# A nanobody against a hydrophobic patch of a DUF3846 protein

A phenylalanine projecting from a helix was the landmark of this site on the target, a DUF3846 domain-containing protein. The binder was a nanobody (VHH). Nothing was measured in a lab: the structures were computed, and each effect was judged from the predicted interface.

Target sequence: MKGLVFDTENRMQFKDFGEPLLDSLQKEVGGYIEVVHPKYLPEGLCMVVDDEGRLKGSAINNIASVLYGTPEHGQPIVGNAVILREGFVAGERDFVSLTEDDETGLILMLFALGISIKDESEAE

Starting nanobody: QLQLVESGGGLVQAGGSMRLSCAASGSIIDDAVGWHRQAPGKQRELVAAIYSSGTYYDDSVKGRFTISRDNTKNTVYLQMNSLKVEDTAVYYCARLPLGLRAKLYWGQGTQVTVSS

Predicted starting complex, target first:
Amino acid sequence: MKGLVFDTENRMQFKDFGEPLLDSLQKEVGGYIEVVHPKYLPEGLCMVVDDEGRLKGSAINNIASVLYGTPEHGQPIVGNAVILREGFVAGERDFVSLTEDDETGLILMLFALGISIKDESEAE
Amino acid sequence: QLQLVESGGGLVQAGGSMRLSCAASGSIIDDAVGWHRQAPGKQRELVAAIYSSGTYYDDSVKGRFTISRDNTKNTVYLQMNSLKVEDTAVYYCARLPLGLRAKLYWGQGTQVTVSS
Repeated sequence: MKGLVFDTENRMQFKDFGEPLLDSLQKEVGGYIEVVHPKYLPEGLCMVVDDEGRLKGSAINNIASVLYGTPEHGQPIVGNAVILREGFVAGERDFVSLTEDDETGLILMLFALGISIKDESEAE
Repeated sequence: QLQLVESGGGLVQAGGSMRLSCAASGSIIDDAVGWHRQAPGKQRELVAAIYSSGTYYDDSVKGRFTISRDNTKNTVYLQMNSLKVEDTAVYYCARLPLGLRAKLYWGQGTQVTVSS
């Protein structure tokens, strides 16, 4: 199961998640999962985050927060975030792998948004 | 420290060809690398990108431009054929490293001028 991970250290990485998928996702985000649909994410994709991340005091995820629209409404995403495609598996709503077109679309989105995490050394 | 150096720009007649190069100071095998352009008075736009799983082309250049990568030289190329006056712009190479701290690295740009 291929997804895109944004971590709290401003890294982004395509990653393969093993079976059982729920366990792999919970390990990545650090808790029970919650699904959100960020404003700037292409249609058909979703973001998986820790359901209790704010209660745990998890660090802000800057990349995920920009995608979610945090600068407009002030609600940050915290902890690691995983982008996956939503689909139907055996007639039930479920997660599916990112397609090659999805990877292209996500790369385009990142270039278009100019998502750059300000480097402290660049700021002087 | 990842640095990008563009080269290959200049003046070319409409219908002509030109190849741009973007040399990186380190390995780019796991990265997305894109060519962008900015015409006077316009916003910078992505023209083509190459990444491990494929390539992308803007509709305005599809079939005329080809992006390629030589991982042994850490260099990305943009072959531009059938050039049009509207292709006139400063062309920038940009790198989006995957698996490292997210930062979009830009070259300084190379001017492409297409005369009619």

Numbering ran sequentially along each chain, without an antibody scheme. At the start, binder residues A32, H36, L46, L96 and L104 surrounded that phenylalanine, target F111. CDR2 met the same helix near target T104, while CDR3 reached a strand bearing target N10, R11 and M12. Each step was made on the parent, the best design up to then.

## Around the target helix

Step 1 combined V33->F, G34->L and Y56->V, and owing to these substitutions the predicted complex weakened. Binder V33 and G34 had grazed target F111, while Y56 had rested on target T104 and L108. The variant could not be placed reliably, so crowding near F111 and lost tyrosine packing both remained possible causes.

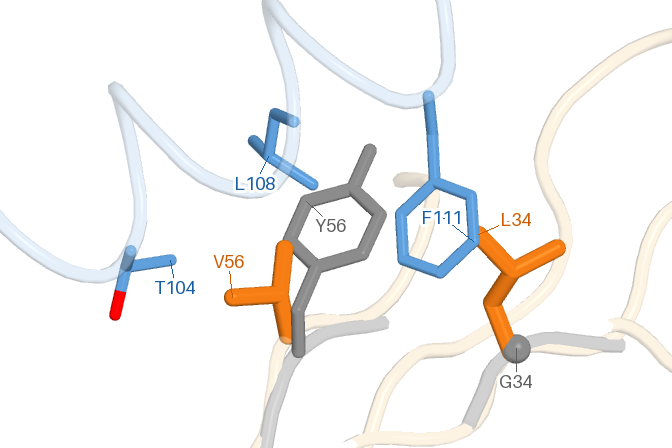
Y56->V and G34->L are overlaid on the parent's pose near T104, L108 and F111, with old side chains gray, new ones orange and target residues blue. Each close-up shows one of several predicted models, with close polar atoms joined by dashes; the discussion ignores those that don't recur across predictions.

Step 2 tried A32->D, and for this variant the predicted strength of binding shrank sharply. The CDR1 alanine had lain against target I107 and F111. No dependable pose emerged for aspartate, plausibly because burying a charge against hydrophobic side chains is costly.

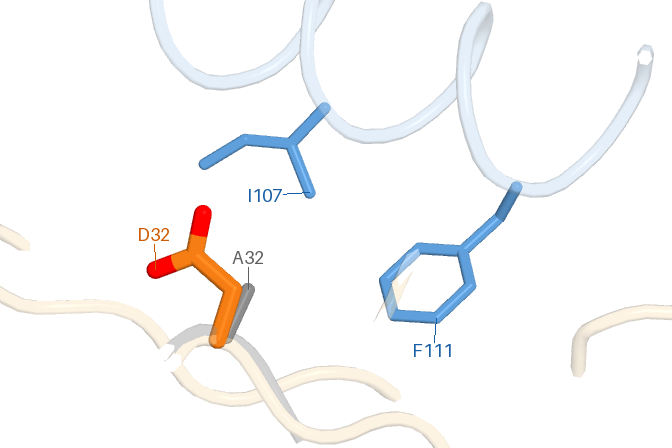
A32->D is overlaid on the parent's pose beside target I107 and F111.

## CDR3 and its neighbours

Step 3 made the G99->R variant, which was predicted to bind about as strongly as the parent. Glycine's backbone hydrogen bond to target M12 disappeared, and arginine only brushed R11 and M12. Binder W106 gained packing on target I115, perhaps in compensation, although binder R44 approached the like-charged target K118. The substitution was not kept.

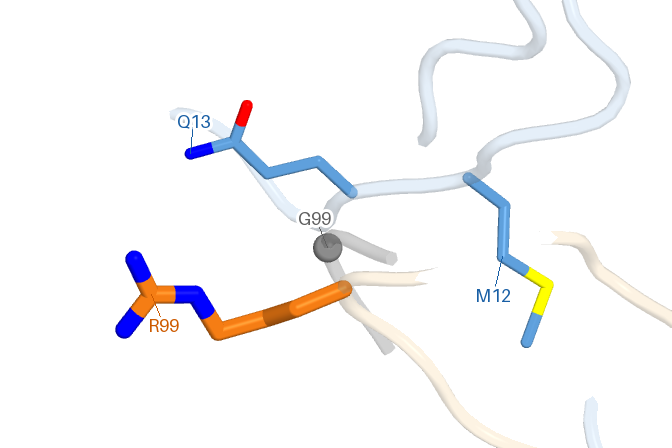
G99->R is shown with target M12 and Q13.

Step 4 introduced K103->N, and the modelled complex stayed about as stable as before. The salt bridge to target E122 vanished, and asparagine found no lasting partner. As the binder shifted, its L98 and G99 lost their hold around target M12, P97 settled there instead, and W106 reached target I115. These exchanges may have balanced out, and the parent stood.

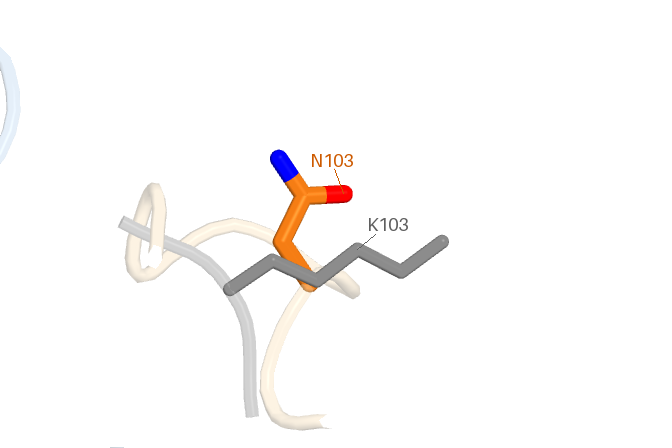
K103->N is shown with the old binder laid onto the new pose and no target residue near enough to draw.

Step 5 joined A49->Y, L96->Y and K103->Y, and for this variant computed binding strength fell steeply. Binder L96 had packed against target M12, L110 and F111, with A49 at the edge of F111 and K103 paired with target E122. No credible pose was found. Tyrosines may have overfilled the space around F111, but no single one could be blamed.

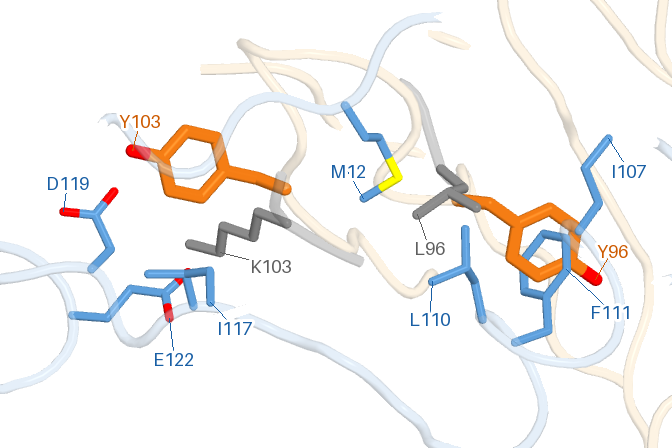
L96->Y and K103->Y are overlaid on the parent's pose among target M12, L110, F111 and E122.

Step 6 produced the A94->Y variant, which was expected to bind less strongly. The alanine, at the base of CDR3, had only skimmed target F111, and the variant had no trustworthy pose. A faint contact need not mean spare room: the gap was probably too small for a ring.

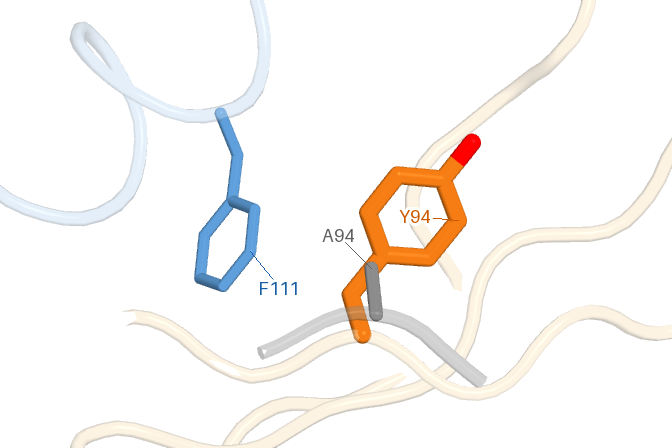
A94->Y is overlaid on the parent's pose next to target F111.

Step 7 brought in L100->H, and the predicted complex held much as before. Both side chains merely brushed target N10, R11 and M12, suggesting that neither contributed much packing. Binder W106 gained contact with target I115, but the starting design remained the parent.

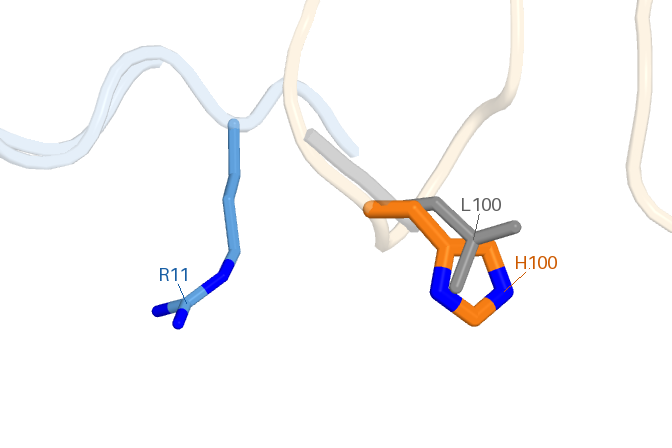
L100->H is shown beside target R11.

## CDR2 along the helix

Step 8 tried Y51->W, and for this variant the predicted strength of binding grew. Tyrosine had hydrogen-bonded to target T104 and lain against T104 and I107. Tryptophan gave up the bond but extended the packing to target E103, so its broader ring apparently repaid the loss. This variant became the parent.

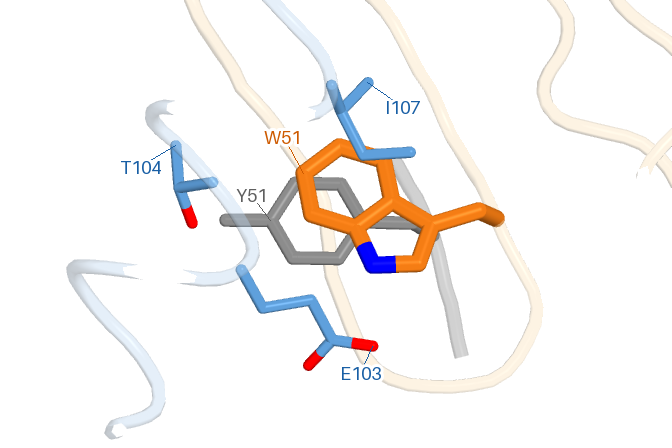
Y51->W is shown with target E103, T104 and I107.

Step 9 made the Y56->L variant, which was predicted to bind less strongly. Leucine kept tyrosine's contacts with target T104 and L108 and added I107, but binder W51 lost target E103. The substitution may have disturbed the neighbouring tryptophan's fit, and it was dropped.

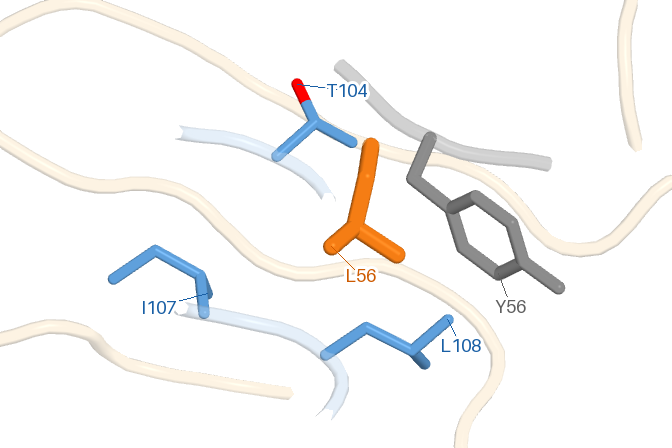
Y56->L is shown with target T104, I107 and L108.

## Between helix and strand

Step 10 combined A32->V, V33->T and A102->G, and owing to these the modelled complex weakened. The CDR1 positions kept their contacts. At binder position 102, glycine lost alanine's packing on target M12, and the backbone hydrogen bond moved from target N10 to M12. The binder shifted, gaining contacts at target L108, F111 and A112 while CDR2 let go of E103 and I107. Either the lost packing or the shift could have been responsible.

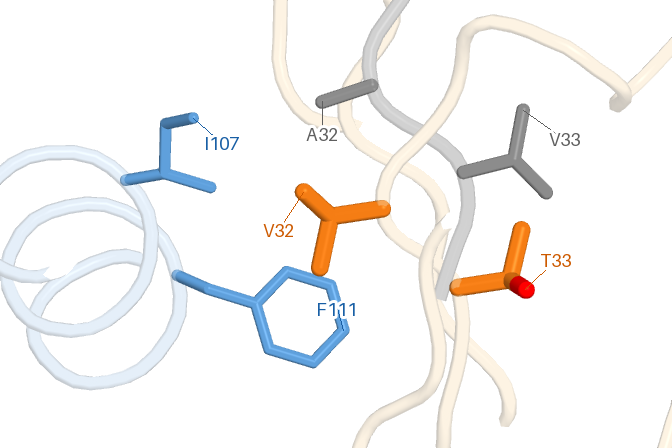
A32->V and V33->T are shown beside target I107 and F111.

Step 11 grouped V33->W, P97->W and L104->N, and for this variant the predicted strength of binding persisted. Neither new tryptophan made substantial contact, and asparagine kept target G114 but lost F111. In the shifted pose, binder L98 gained target N10 and I63, possibly offsetting that loss and W51's departure from target E103. The parent was retained.

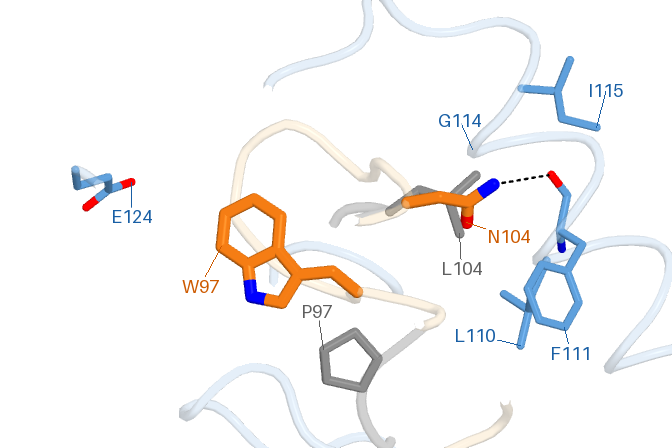
P97->W and L104->N are shown near target L110, F111, G114 and I115, with the old binder laid onto the new pose.

Step 12 yielded a variant with A49->V, L96->Y and L104->I, which was expected to bind far less strongly. All three positions had bordered target F111, and no reliable arrangement was found. L96->Y, shared with step 5, was a reasonable suspect, though it was never tested alone.

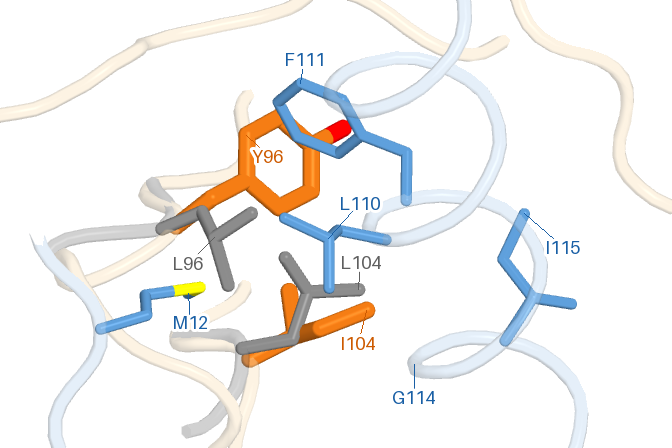
L96->Y and L104->I are overlaid on the parent's pose near target M12, L110, F111 and G114.

Step 13 combined the reversion W51->Y with Y56->L and A102->L, and owing to these the predicted complex strengthened. Binder L102 kept the backbone bond to target N10 and reached beyond M12 to F6 and I63. Binder Y51 covered target T104, I107 and L108, while L56 held only L108. The pose shifted, bringing binder L46, A94 and L98 against the helix and breaking S53's bond to target E103.

Fuller hydrophobic packing by L102 was an attractive explanation, but no variant isolated it. All three substitutions were carried forward, including Y56->L, which had been unfavourable beside W51.

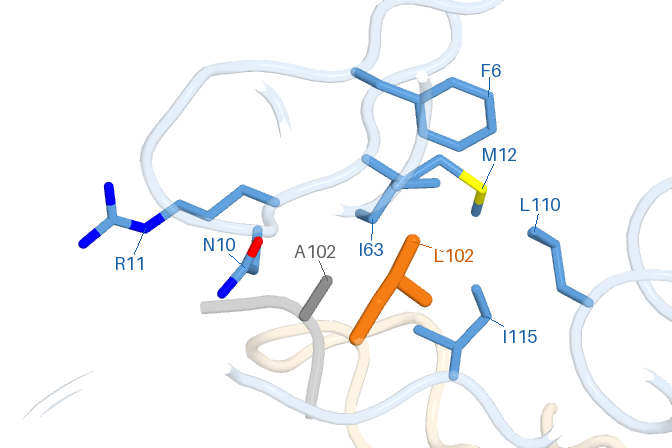
A102->L is shown among target F6, N10, M12, I63 and L110.

## The helix face from CDR1 to CDR3

Step 14 joined Y51->I, R95->F and K103->F, and for this variant computed binding strength shrank greatly. Isoleucine kept tyrosine's partners, and binder position 95 still only grazed target F111. Binder F103 gained packing on target I117, K118 and D119, and S53 bonded to target T104. The contacts did not explain the decline.

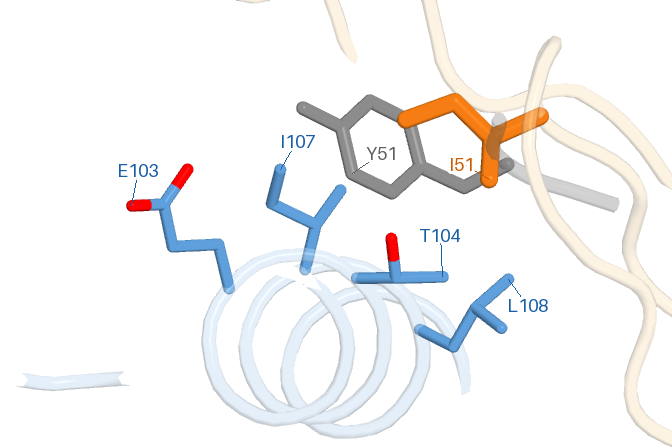
Y51->I is shown with target E103, T104, I107 and L108.

Step 15 made a variant with G34->F, S52->G and G54->T, which was predicted to bind much less strongly. Each original residue had touched the helix only lightly, and the variant had no convincing pose. A ring at binder position 34 may have taken space needed by target F111, though the CDR2 substitutions could also have altered that loop.

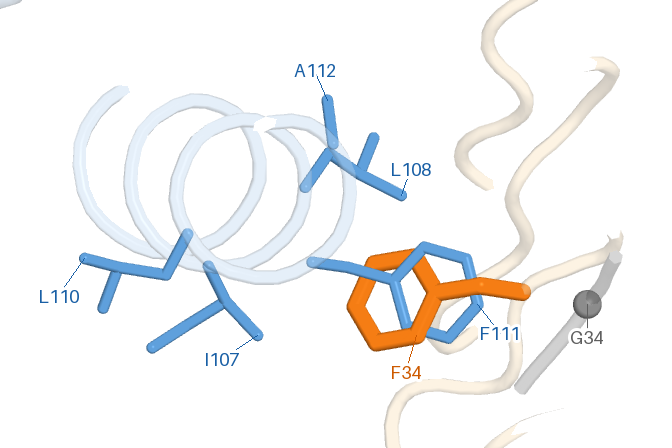
G34->F is overlaid on the parent's pose near target I107, L108, L110, F111 and A112.

Step 16 combined G34->Y, G54->Y and L56->G, and owing to these the modelled complex weakened greatly. The leucine that had lain on target L108 was gone, and again the binder could not be placed with confidence. Crowding at binder position 34 fitted steps 1 and 15 too, although other substitutions were present each time.

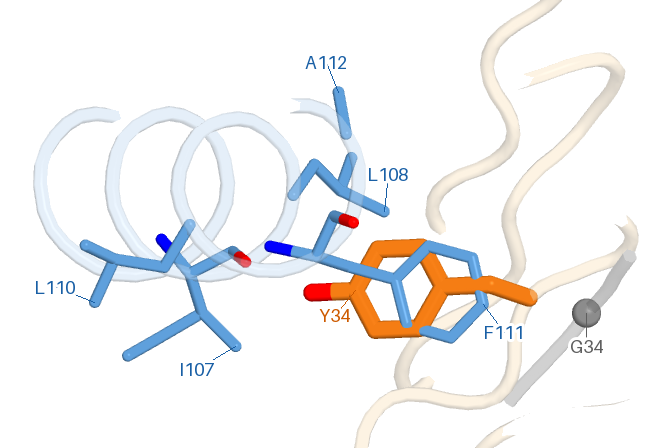
G34->Y is overlaid on the parent's pose near target I107, L108, L110, F111 and A112.

Step 17 tried A94->W, and for this variant the expected strength of binding dropped sharply. In this parent, the alanine sat directly against target F111. Like tyrosine earlier, tryptophan gave no reliable pose, reinforcing the inference that a large ring did not fit here.

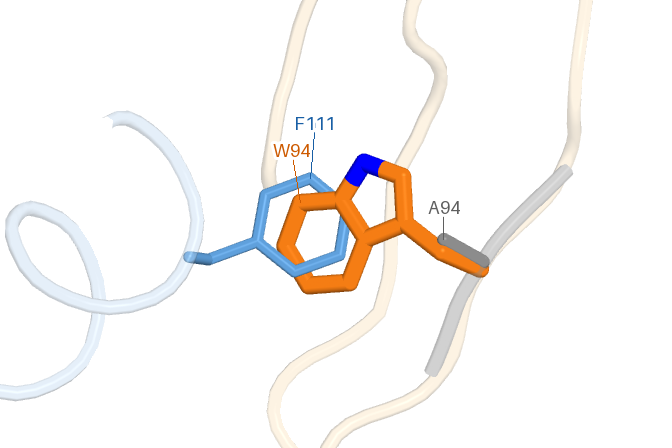
A94->W is overlaid on the parent's pose beside target F111.

## The outer part of CDR3

Step 18 produced the L100->G variant, which was predicted to bind more strongly and became the parent. Leucine had made no consistent contact, and glycine only brushed target N10 and R11, so packing hardly explained the gain. Because histidine had changed little on an earlier parent, glycine's particular backbone freedom may have helped the loop settle.

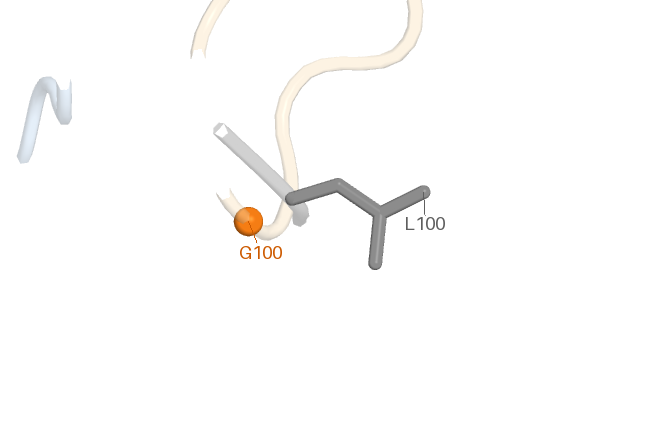
L100->G is shown with no target residue close enough to draw.

Step 19 revisited K103->N, and owing to it the predicted complex weakened, so it was not kept. Lysine had grazed target I115, whereas asparagine had no stable partner. Contacts gained elsewhere, including binder G99's backbone bond to target M12, left the decline unexplained. The contrast with step 4 suggested that the effect depended on the parent.

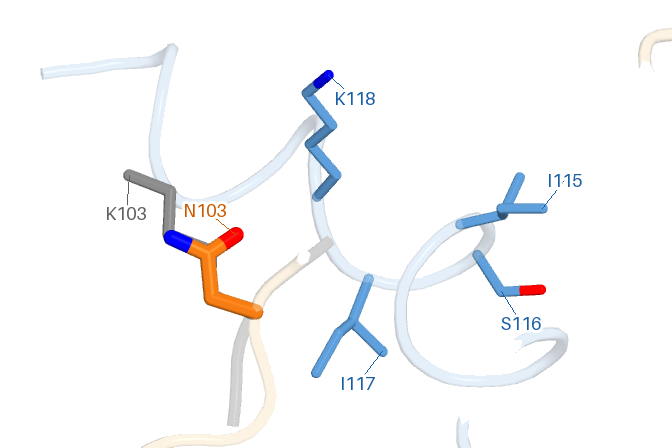
K103->N is shown near target I115, S116, I117 and K118.

## The interface as a whole

The best design came from step 18 and differed from the start by Y56->L, L100->G and A102->L. Its predicted binding was far better than the starting design's, with moderate confidence in the modelled interface.

Final nanobody: QLQLVESGGGLVQAGGSMRLSCAASGSIIDDAVGWHRQAPGKQRELVAAIYSSGTLYDDSVKGRFTISRDNTKNTVYLQMNSLKVEDTAVYYCARLPLGGRLKLYWGQGTQVTVSS

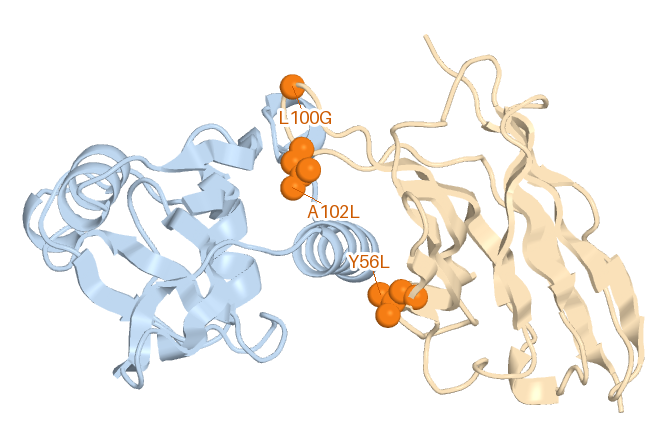
The whole final complex is shown with the target pale blue, the binder pale orange and the side chains that differ from the start as orange spheres.

The predictions favoured a close, largely hydrophobic enclosure for target F111, built from small binder residues A32, A49 and A94 and leucines 46, 96 and 104, with H36 bonding to the target backbone. Along the helix, they favoured an aromatic residue at binder position 51, with Y51 and L56 sharing target L108 in the best design. At the strand, they favoured glycine at binder position 100 and, as part of a combination, a leucine at 102 that bonded through its backbone to target N10 and packed against M12, I63 and L110.

The clearest things to avoid were aspartate at binder position 32 and large rings at 94. Bulk at 34 and tyrosine at 96 were also suspect, though only from combined substitutions, and K103 was worth retaining in the best design.